Interviewer: What surface of the target does the binder cover?

Designer: A patch of strands, loops and a short helical stretch on a Rieske domain-containing protein from Chloroflexota. All structures and binding effects discussed here are computed predictions, not measurements.

Interviewer: The target's sequence is: MYYQKVATLADVRPGETKQVSPRSGIHILLCNVAGIMYAVKDACTHDGGILGWGGLEGNIIECPRHGAQFDVITGGVVAPPAGTPLLTYAVRIVGQDIEVGLEA

The starting minibinder, 72 residues long, is: NEYKEYYYNKNKAPMQKEFNEIRPIVIEKGKKAGLSEEEIKKIVREIRQILYDKYYKIYKALVAEAEREAAQ

The predicted pose of the binder on its target:
């Protein structure tokens, strides 16, 4: 595992999300929950819907397609129709930089 | 990949803007019509889905066009 810079703190304000693509085929949604940065795969586990186009309320993201809800801290399912948790990524802040942990 | 990130963000902003403009109107009109909180939430979710489908179609078309032009 290695960390890669994907954004800065200025890019993702509290309550906002941002998709980053540090490597081909990897789409990560950064989620700023009250100043704490989390990272999840940007695809609903129900149907592949774009989570970053949905709504983040507190730590819960709602998929805009069918309303599946996930806890972005744990990846856990909060509401159907999804039944499988989101993949999560390690996040660290270095100065103003947001870095995510990736598999080599 | 560069095209996907660009058009992802270009379509996200107007979609979210339209939803944020419509949502309070739907809530207000639903309350005046005597709809339950659950009924209003369902309508709001359906509107979000309609907006998602609209912008996703545009996004896919723009990405496909950009990829085709880059291959020429």
């Amino acid at each position: 595992m290695y960390y890669q810079k994907v954004a800065t703190l200025a890019d993702v304000r509290p309550g906002e999300t941002k998709q980053v693509s540090p490597r081909s085929g990897i789409h990560i949604l950064l989620c700023n929950v009250a100043g704490i940065m989390y990272a999840v795969k940007d695809a609903c586990t129900h149907d592949g819907g774009i989570l970053g186009w949905g709504g983040l309320e507190g730590n819960i993201i709602e998929c805009p397609r069918h309303g599946a809800q996930f806890d972005v801290i744990t990846g856990g399912v909060v509401a159907p129709p999804a039944g499988t948790p989101l993949l999560t990524y390690a996040v660290r802040i270095v100065g103003q930089d947001i870095e995510v942990g990736l598999e080599a | 990949n560069e095209y996907k990130e660009y058009y992802y963000n270009k379509n996200k902003a107007p979609m979210q803007k339209e939803f944020n403009e419509i949502r309070p109107i739907v809530i207000e009109k639903g309350k005046k019509a005597g709809l339950s909180e659950e009924e209003i939430k369902k309508i709001v979710r359906e509107i979000r889905q309609i907006l998602y489908d609209k912008y996703y179609k545009i996004y896919k078309a723009l990405v496909a066009e950009a990829e085709r032009e880059a291959a020429q």

How do they meet?

Designer: The binder's two helices flank the target's W53. The first also reaches the target's Q19, D42 and G52, while the second lies along its I50, P64 and R65. Each variant changes the binder, building on the best design so far, and is compared with that design.

Interviewer: What does F19V+K29E+Q49S do?

Designer: It is predicted to bind more tightly and is carried forward. On the second helix, Q49 has a backbone hydrogen bond to the target's P64; the smaller serine bonds to the neighbouring R65 backbone instead. Positions 19 and 29, on the first helix, make no lasting contact before or after. No single change can take the credit.

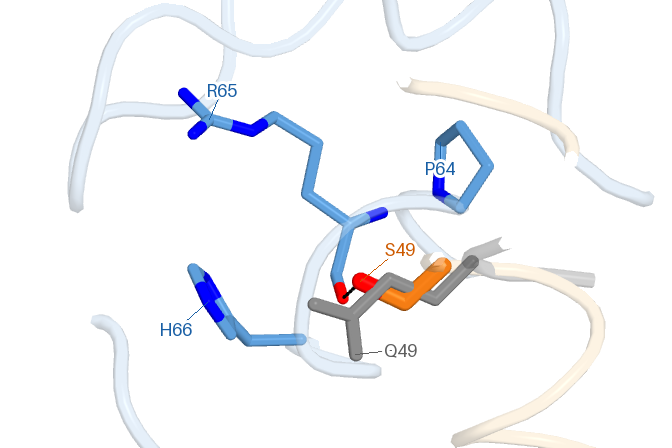
Q49S beside target P64, R65 and H66, with the old side chain gray, the new one orange and target residues blue. Dashes in these pictures mark polar contacts in a single prediction; some don't hold up in repeat predictions, and the text doesn't count them.

Interviewer: And R45K+Y56K, on the second helix?

Designer: That variant is predicted to bind far more weakly. Lysine at 45 preserves the salt bridge to the target's E62. At 56, a ring resting against the target's I50 becomes a positive charge near its R65, which suggests repulsion. The binder's Q16 also loses its hydrogen bonds.

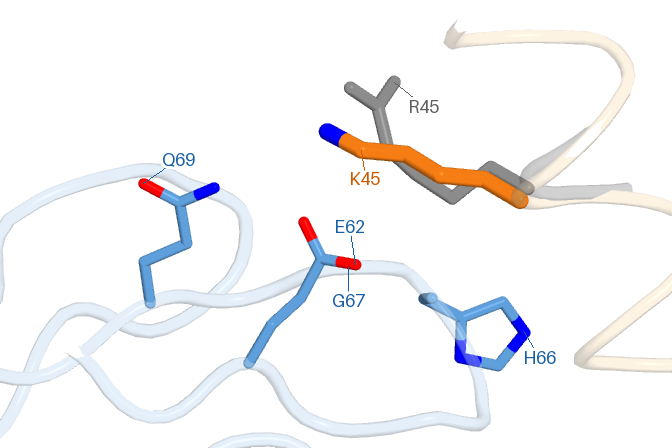
R45K with target E62, H66, G67 and Q69.

Interviewer: What about Q16N?

Designer: Predicted binding is much weaker. From the first helix, glutamine hydrogen-bonds to the backbone of the target's W53 and G54, whereas asparagine only grazes W53. The same amide on a chain one carbon shorter apparently cannot reach.

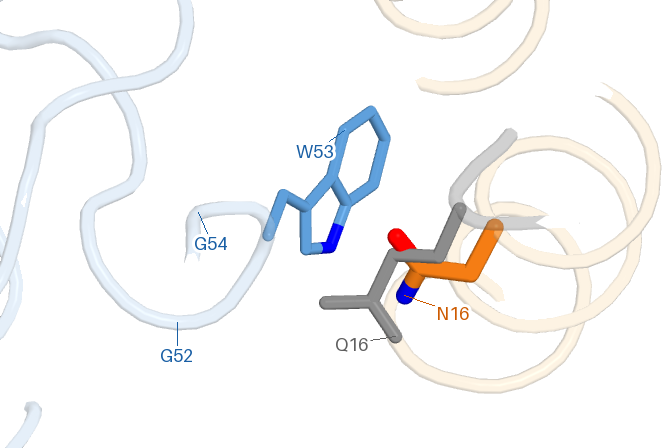
Q16N with target G52, W53 and G54.

Interviewer: How does Y8L+Y59M fare?

Designer: It is expected to bind far more weakly. Leucine at 8, on the first helix, still lies against the target's Q19, I50 and W53, but has no hydroxyl to bond with its D42. Methionine at 59, on the second, stays against W53. Losing that bond or either ring could contribute.

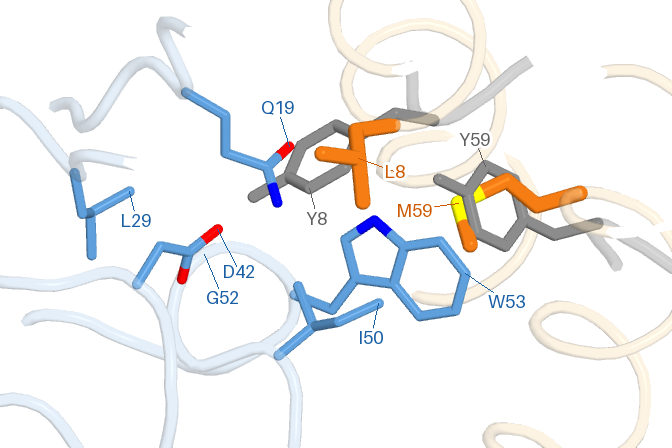
Y8L+Y59M with target Q19, D42, I50 and W53.

Interviewer: What happens with M15F?

Designer: The design is predicted to bind more tightly, so F15 stays. Methionine at this first-helix position touches the target's W53, while phenylalanine touches both W53 and P64. Aromatic rings sit well against tryptophan and proline, which plausibly explains the gain.

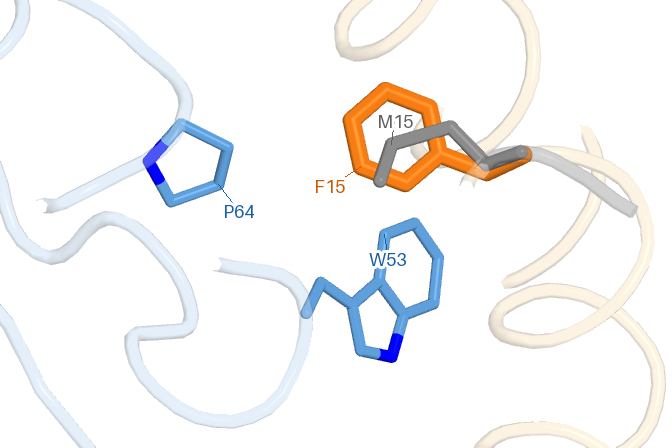
M15F with target W53 and P64.

Interviewer: And K4E+E69K?

Designer: Weaker binding is predicted. Position 4, early in the first helix, goes from no stable contact to brushing the target's H27, and 69, late in the second, stays off the interface. The binder's R45 loses its salt bridge to the target's E62, but hydrogen bonds appear elsewhere, so the cause is unclear.

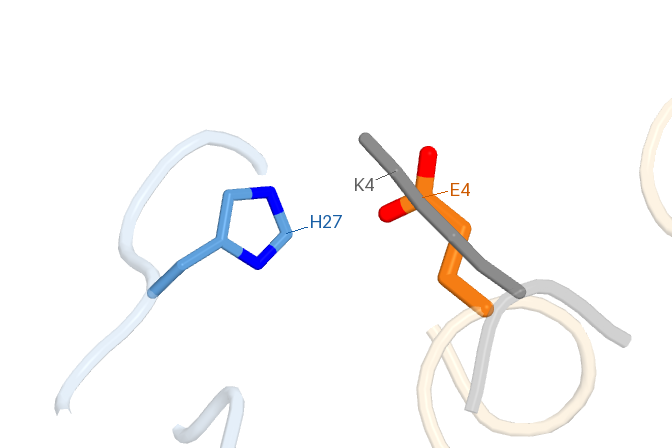
K4E with target H27.

Interviewer: What does Y8N+K12E do?

Designer: It is predicted to bind much more weakly. Asparagine gives up tyrosine's packing and hydrogen bonds, only skimming the target's K18 and Q19. One turn along, K12 lies against the target's G52 and W53 and bonds to the G52 backbone. Glutamate, whose side chain cannot donate that bond, loses these contacts.

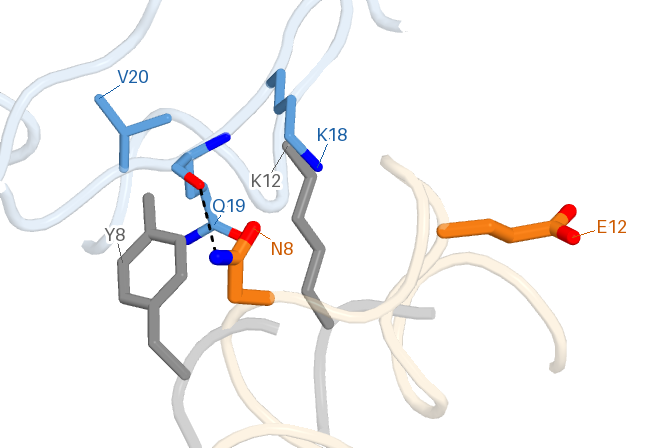
Y8N+K12E with target K18, Q19 and V20, the earlier binder overlaid on the variant's pose.

Interviewer: How about K12R+Y59L?

Designer: This pair is predicted to bind more weakly. Arginine adds hydrogen bonds to the target's T17 but no longer nestles against its G52. Leucine keeps the target's W53 and loses I50. The lost packing may outweigh the added bonds.

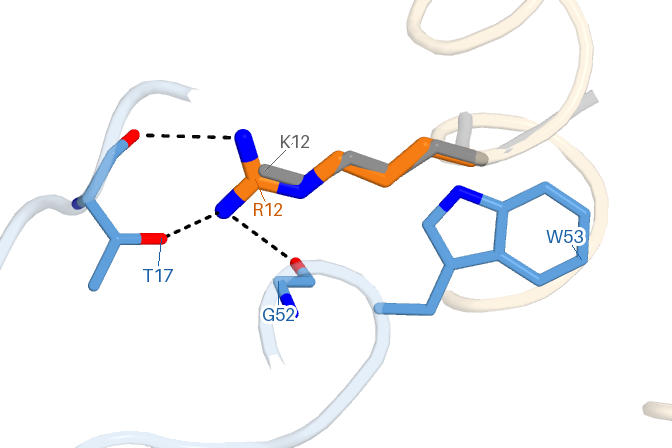
K12R with target T17, G52 and W53.

Interviewer: And Y8S alone?

Designer: Predicted binding weakens. Serine hydrogen-bonds to the target's Q19 and W53, but the ring's packing and the bond to its D42 are gone. New contacts from the binder's E5 and N9 apparently do not make up for them.

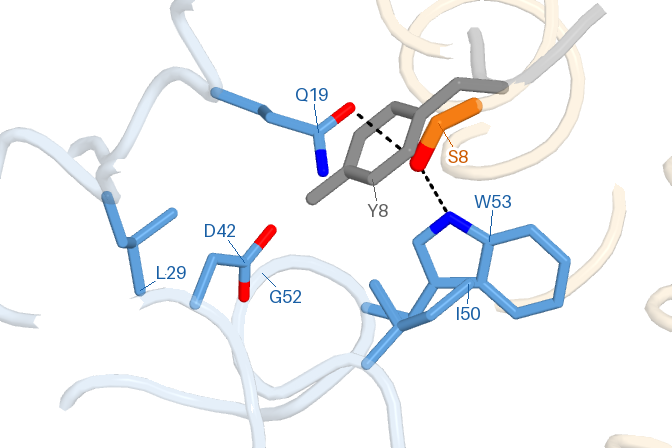
Y8S with target Q19, D42, I50 and W53.

Interviewer: What comes of K12V+S49I+Y55M?

Designer: Far weaker predicted binding, with no reliable placement on the target, so the new contacts are unknown. Valine and isoleucine side chains cannot replace the hydrogen bonds to the target's G52 and R65, and the second helix loses Y55's ring beside the target's W53. Any of these could matter.

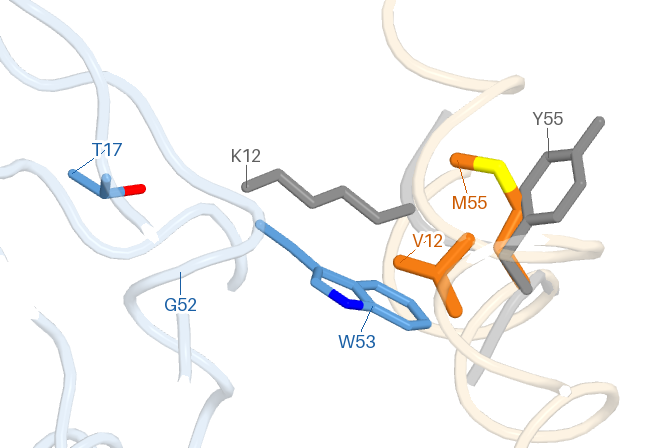
K12V+Y55M overlaid on the earlier pose, with target T17, G52 and W53.

Interviewer: And F15W+Y52L?

Designer: It is predicted to bind far more weakly, and its position is uncertain. Y52, on the second helix, bonds to the target's I50 backbone and lies among I50, W53, P64 and R65. Leucine has neither ring nor hydroxyl, and tryptophan may crowd the space F15 fills next to it.

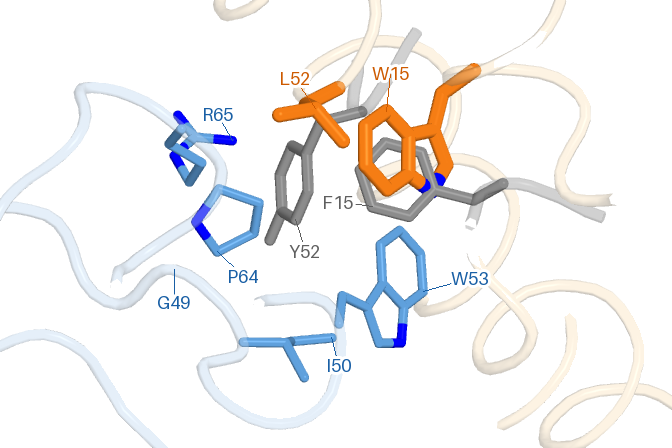
F15W+Y52L with target I50, W53, P64 and R65.

Interviewer: What about E29K?

Designer: Predicted binding is essentially unchanged, and E29 stays. Neither residue engages the target. Since this reverses K29E, the earlier gain more likely comes from F19V, Q49S or both.

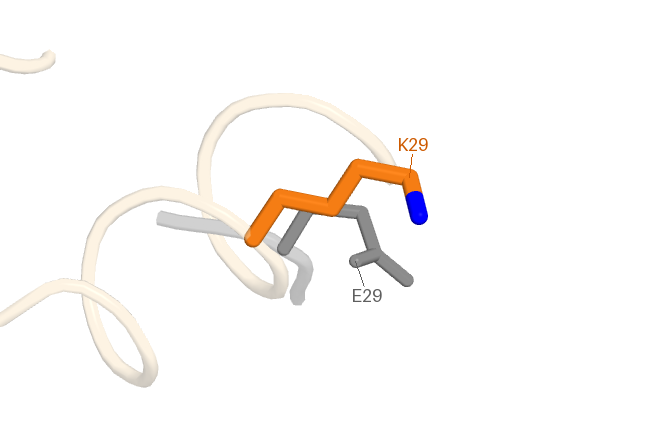
E29K, with no target residue near enough to draw.

Interviewer: How does K12Q+Y52D+Y59R do?

Designer: Much weaker binding is expected, with no dependable arrangement to inspect. Two tyrosines covering the target's I50 and W53 become charged, probably a poor match for those nonpolar side chains. The lysine that bonds to the target's G52 goes too.

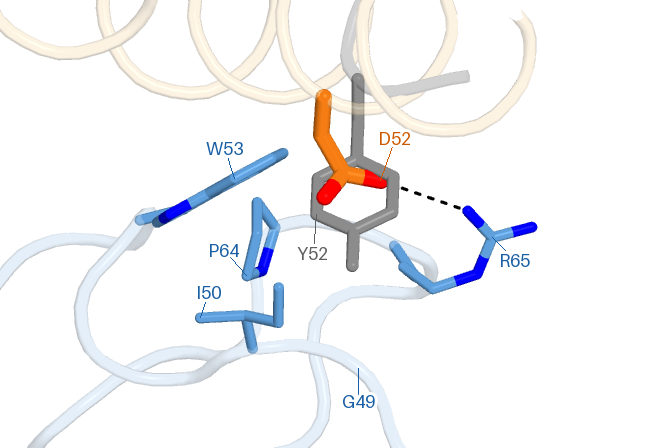
Y52D with target I50, W53, P64 and R65.

Interviewer: And Y52H+D53S+Y55P?

Designer: It is predicted to bind far more weakly and cannot be placed reliably. It replaces two tyrosines touching the target's W53 and removes the salt bridge from the binder's D53 to the target's R65. Proline may also disrupt the second helix.

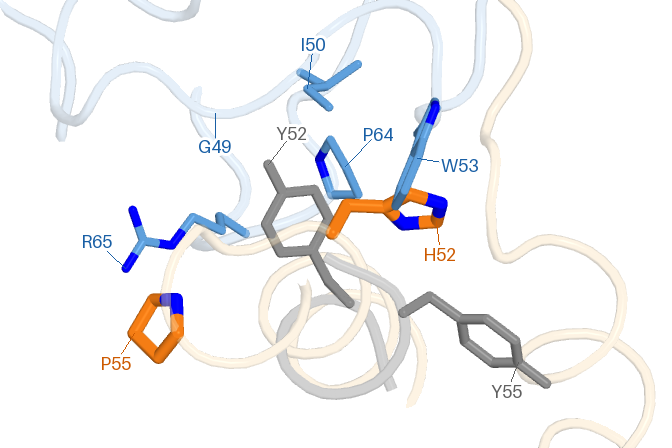
Y52H+Y55P overlaid on the earlier pose, with target I50, W53, P64 and R65.

Interviewer: What does K4E+P14A give?

Designer: It is predicted to bind more tightly, and both changes are kept. E4 again just brushes the target's H27, and neither residue at 14 engages the target, so contacts don't explain it. Replacing proline with alanine may steady the first helix. K4E also appears in a variant predicted to be weaker, which points toward P14A without isolating it.

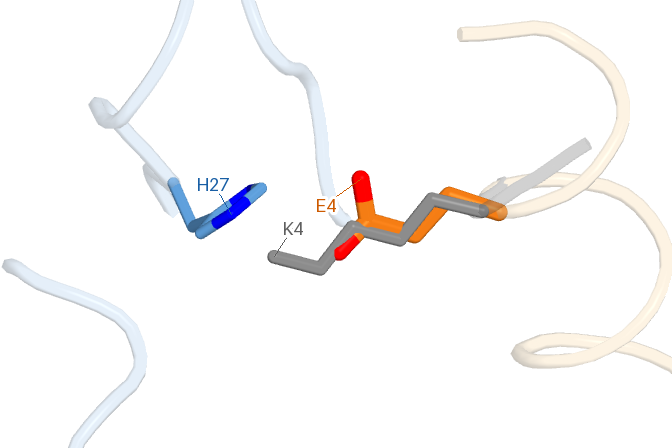
K4E beside target H27.

Interviewer: And R45I+D53S?

Designer: Predicted binding stays about level, so neither is adopted. Salt bridges to the target's E62 and R65 disappear, while isoleucine settles against its H66. Either those bridges contribute little or the new packing offsets their loss.

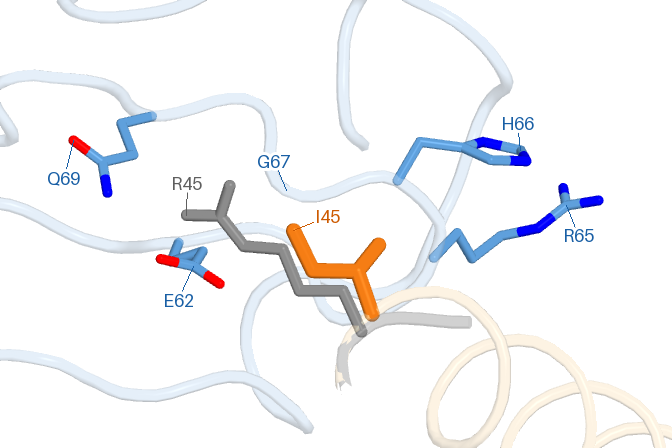
R45I with target E62, R65 and H66.

Interviewer: What about F15Y+Q16Y+Y52D?

Designer: The prediction is far weaker binding, with no trustworthy pose. Q16's amide, which bonds to the target's W53 and G54, is removed, a charge replaces Y52's ring, and position 15 gains a hydroxyl. Their effects cannot be separated, though Q16N already suggests that 16 is sensitive.

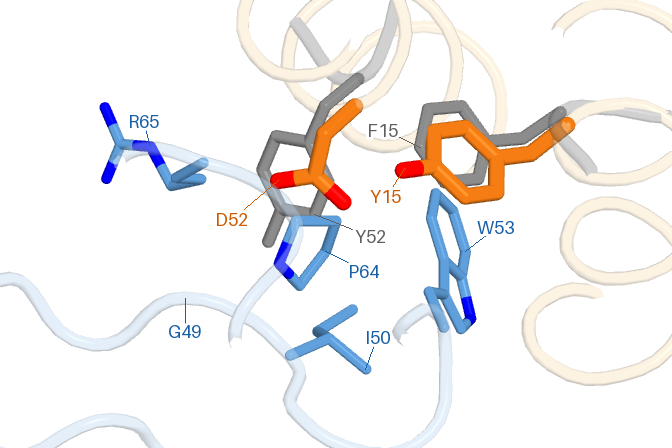
F15Y+Y52D overlaid on the earlier pose, with target I50, W53, P64 and R65.

Interviewer: How does F15I+S49E+Y55A fare?

Designer: It is predicted to bind much more weakly. Isoleucine and alanine still touch the target's W53, but 15 no longer reaches its P64. Glutamate lies against the target's R65 without serine's hydrogen bond or a new salt bridge. Thinner packing plausibly contributes, as may the lost bridge from the binder's R48 to the target's E62.

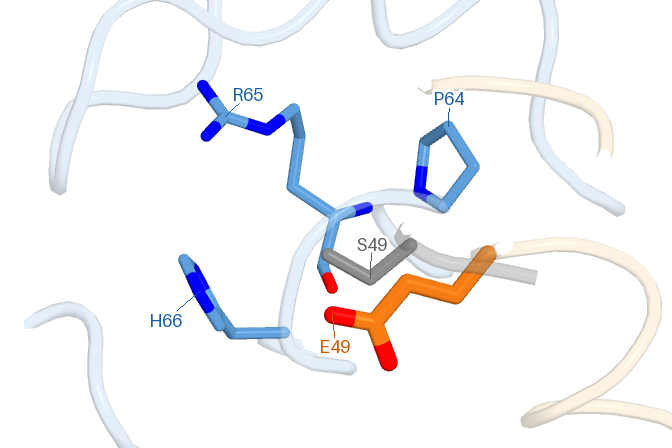
S49E with target P64, R65 and H66.

Interviewer: And E4A+N11S+Y56W?

Designer: Modelled binding is weaker. Alanine drops the faint contact with the target's H27. Serine at 11, on the first helix, still meets the target's W53, and tryptophan at 56 reaches W53 as well as I50. The binder's Y59 loses I50, so the larger ring may displace its neighbour.

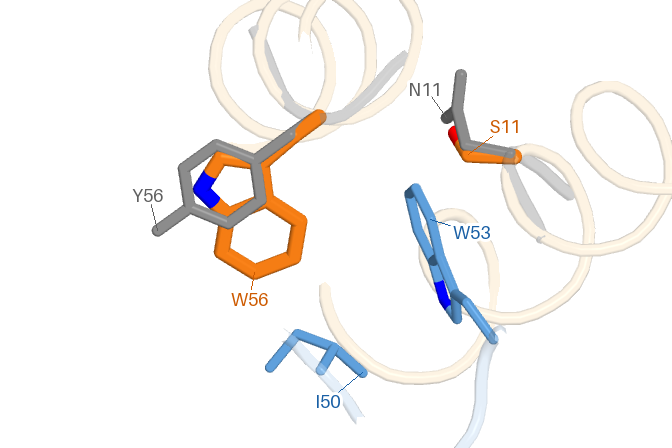
N11S+Y56W with target I50 and W53.

Interviewer: Which design is best overall?

Designer: The one carrying K4E+P14A+M15F+F19V+K29E+Q49S. It is predicted to bind far more tightly than the start, with a confidently modelled interface.

Its sequence is: NEYEEYYYNKNKAAFQKEVNEIRPIVIEEGKKAGLSEEEIKKIVREIRSILYDKYYKIYKALVAEAEREAAQ

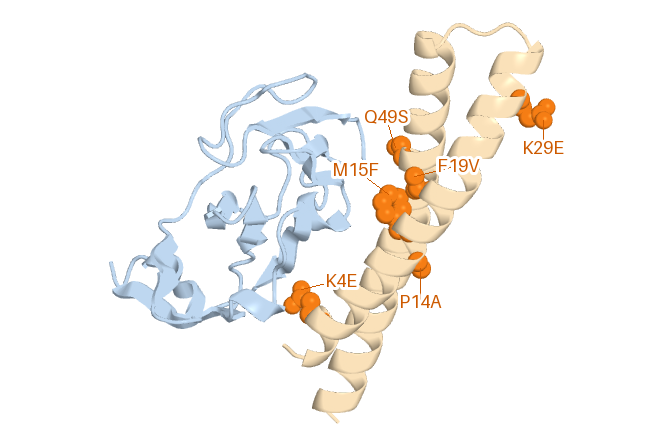
The final complex, with the target pale blue, the binder pale orange and side chains that differ from the start as orange spheres.

Interviewer: So what does this target want from a binder?

Designer: The predictions favor aromatic rings around the target's I50, W53 and P64, edged by hydrogen bonds to its backbone. Single changes give the clearest support for binder Y8, whose hydroxyl reaches the target's D42, for F15, which spans the target's W53 and P64, and for Q16, which is long enough to reach the backbone. Combined changes suggest keeping tyrosines at 52, 55, 56 and 59, lysine at 12, serine at 49 and a helix-friendly alanine at 14. The charges at 29, 45 and 53 look more negotiable.

The predictions disfavor shortening the side chain at 16, shrinking the aromatic cluster or putting charges into it, including a positive one beside the target's R65.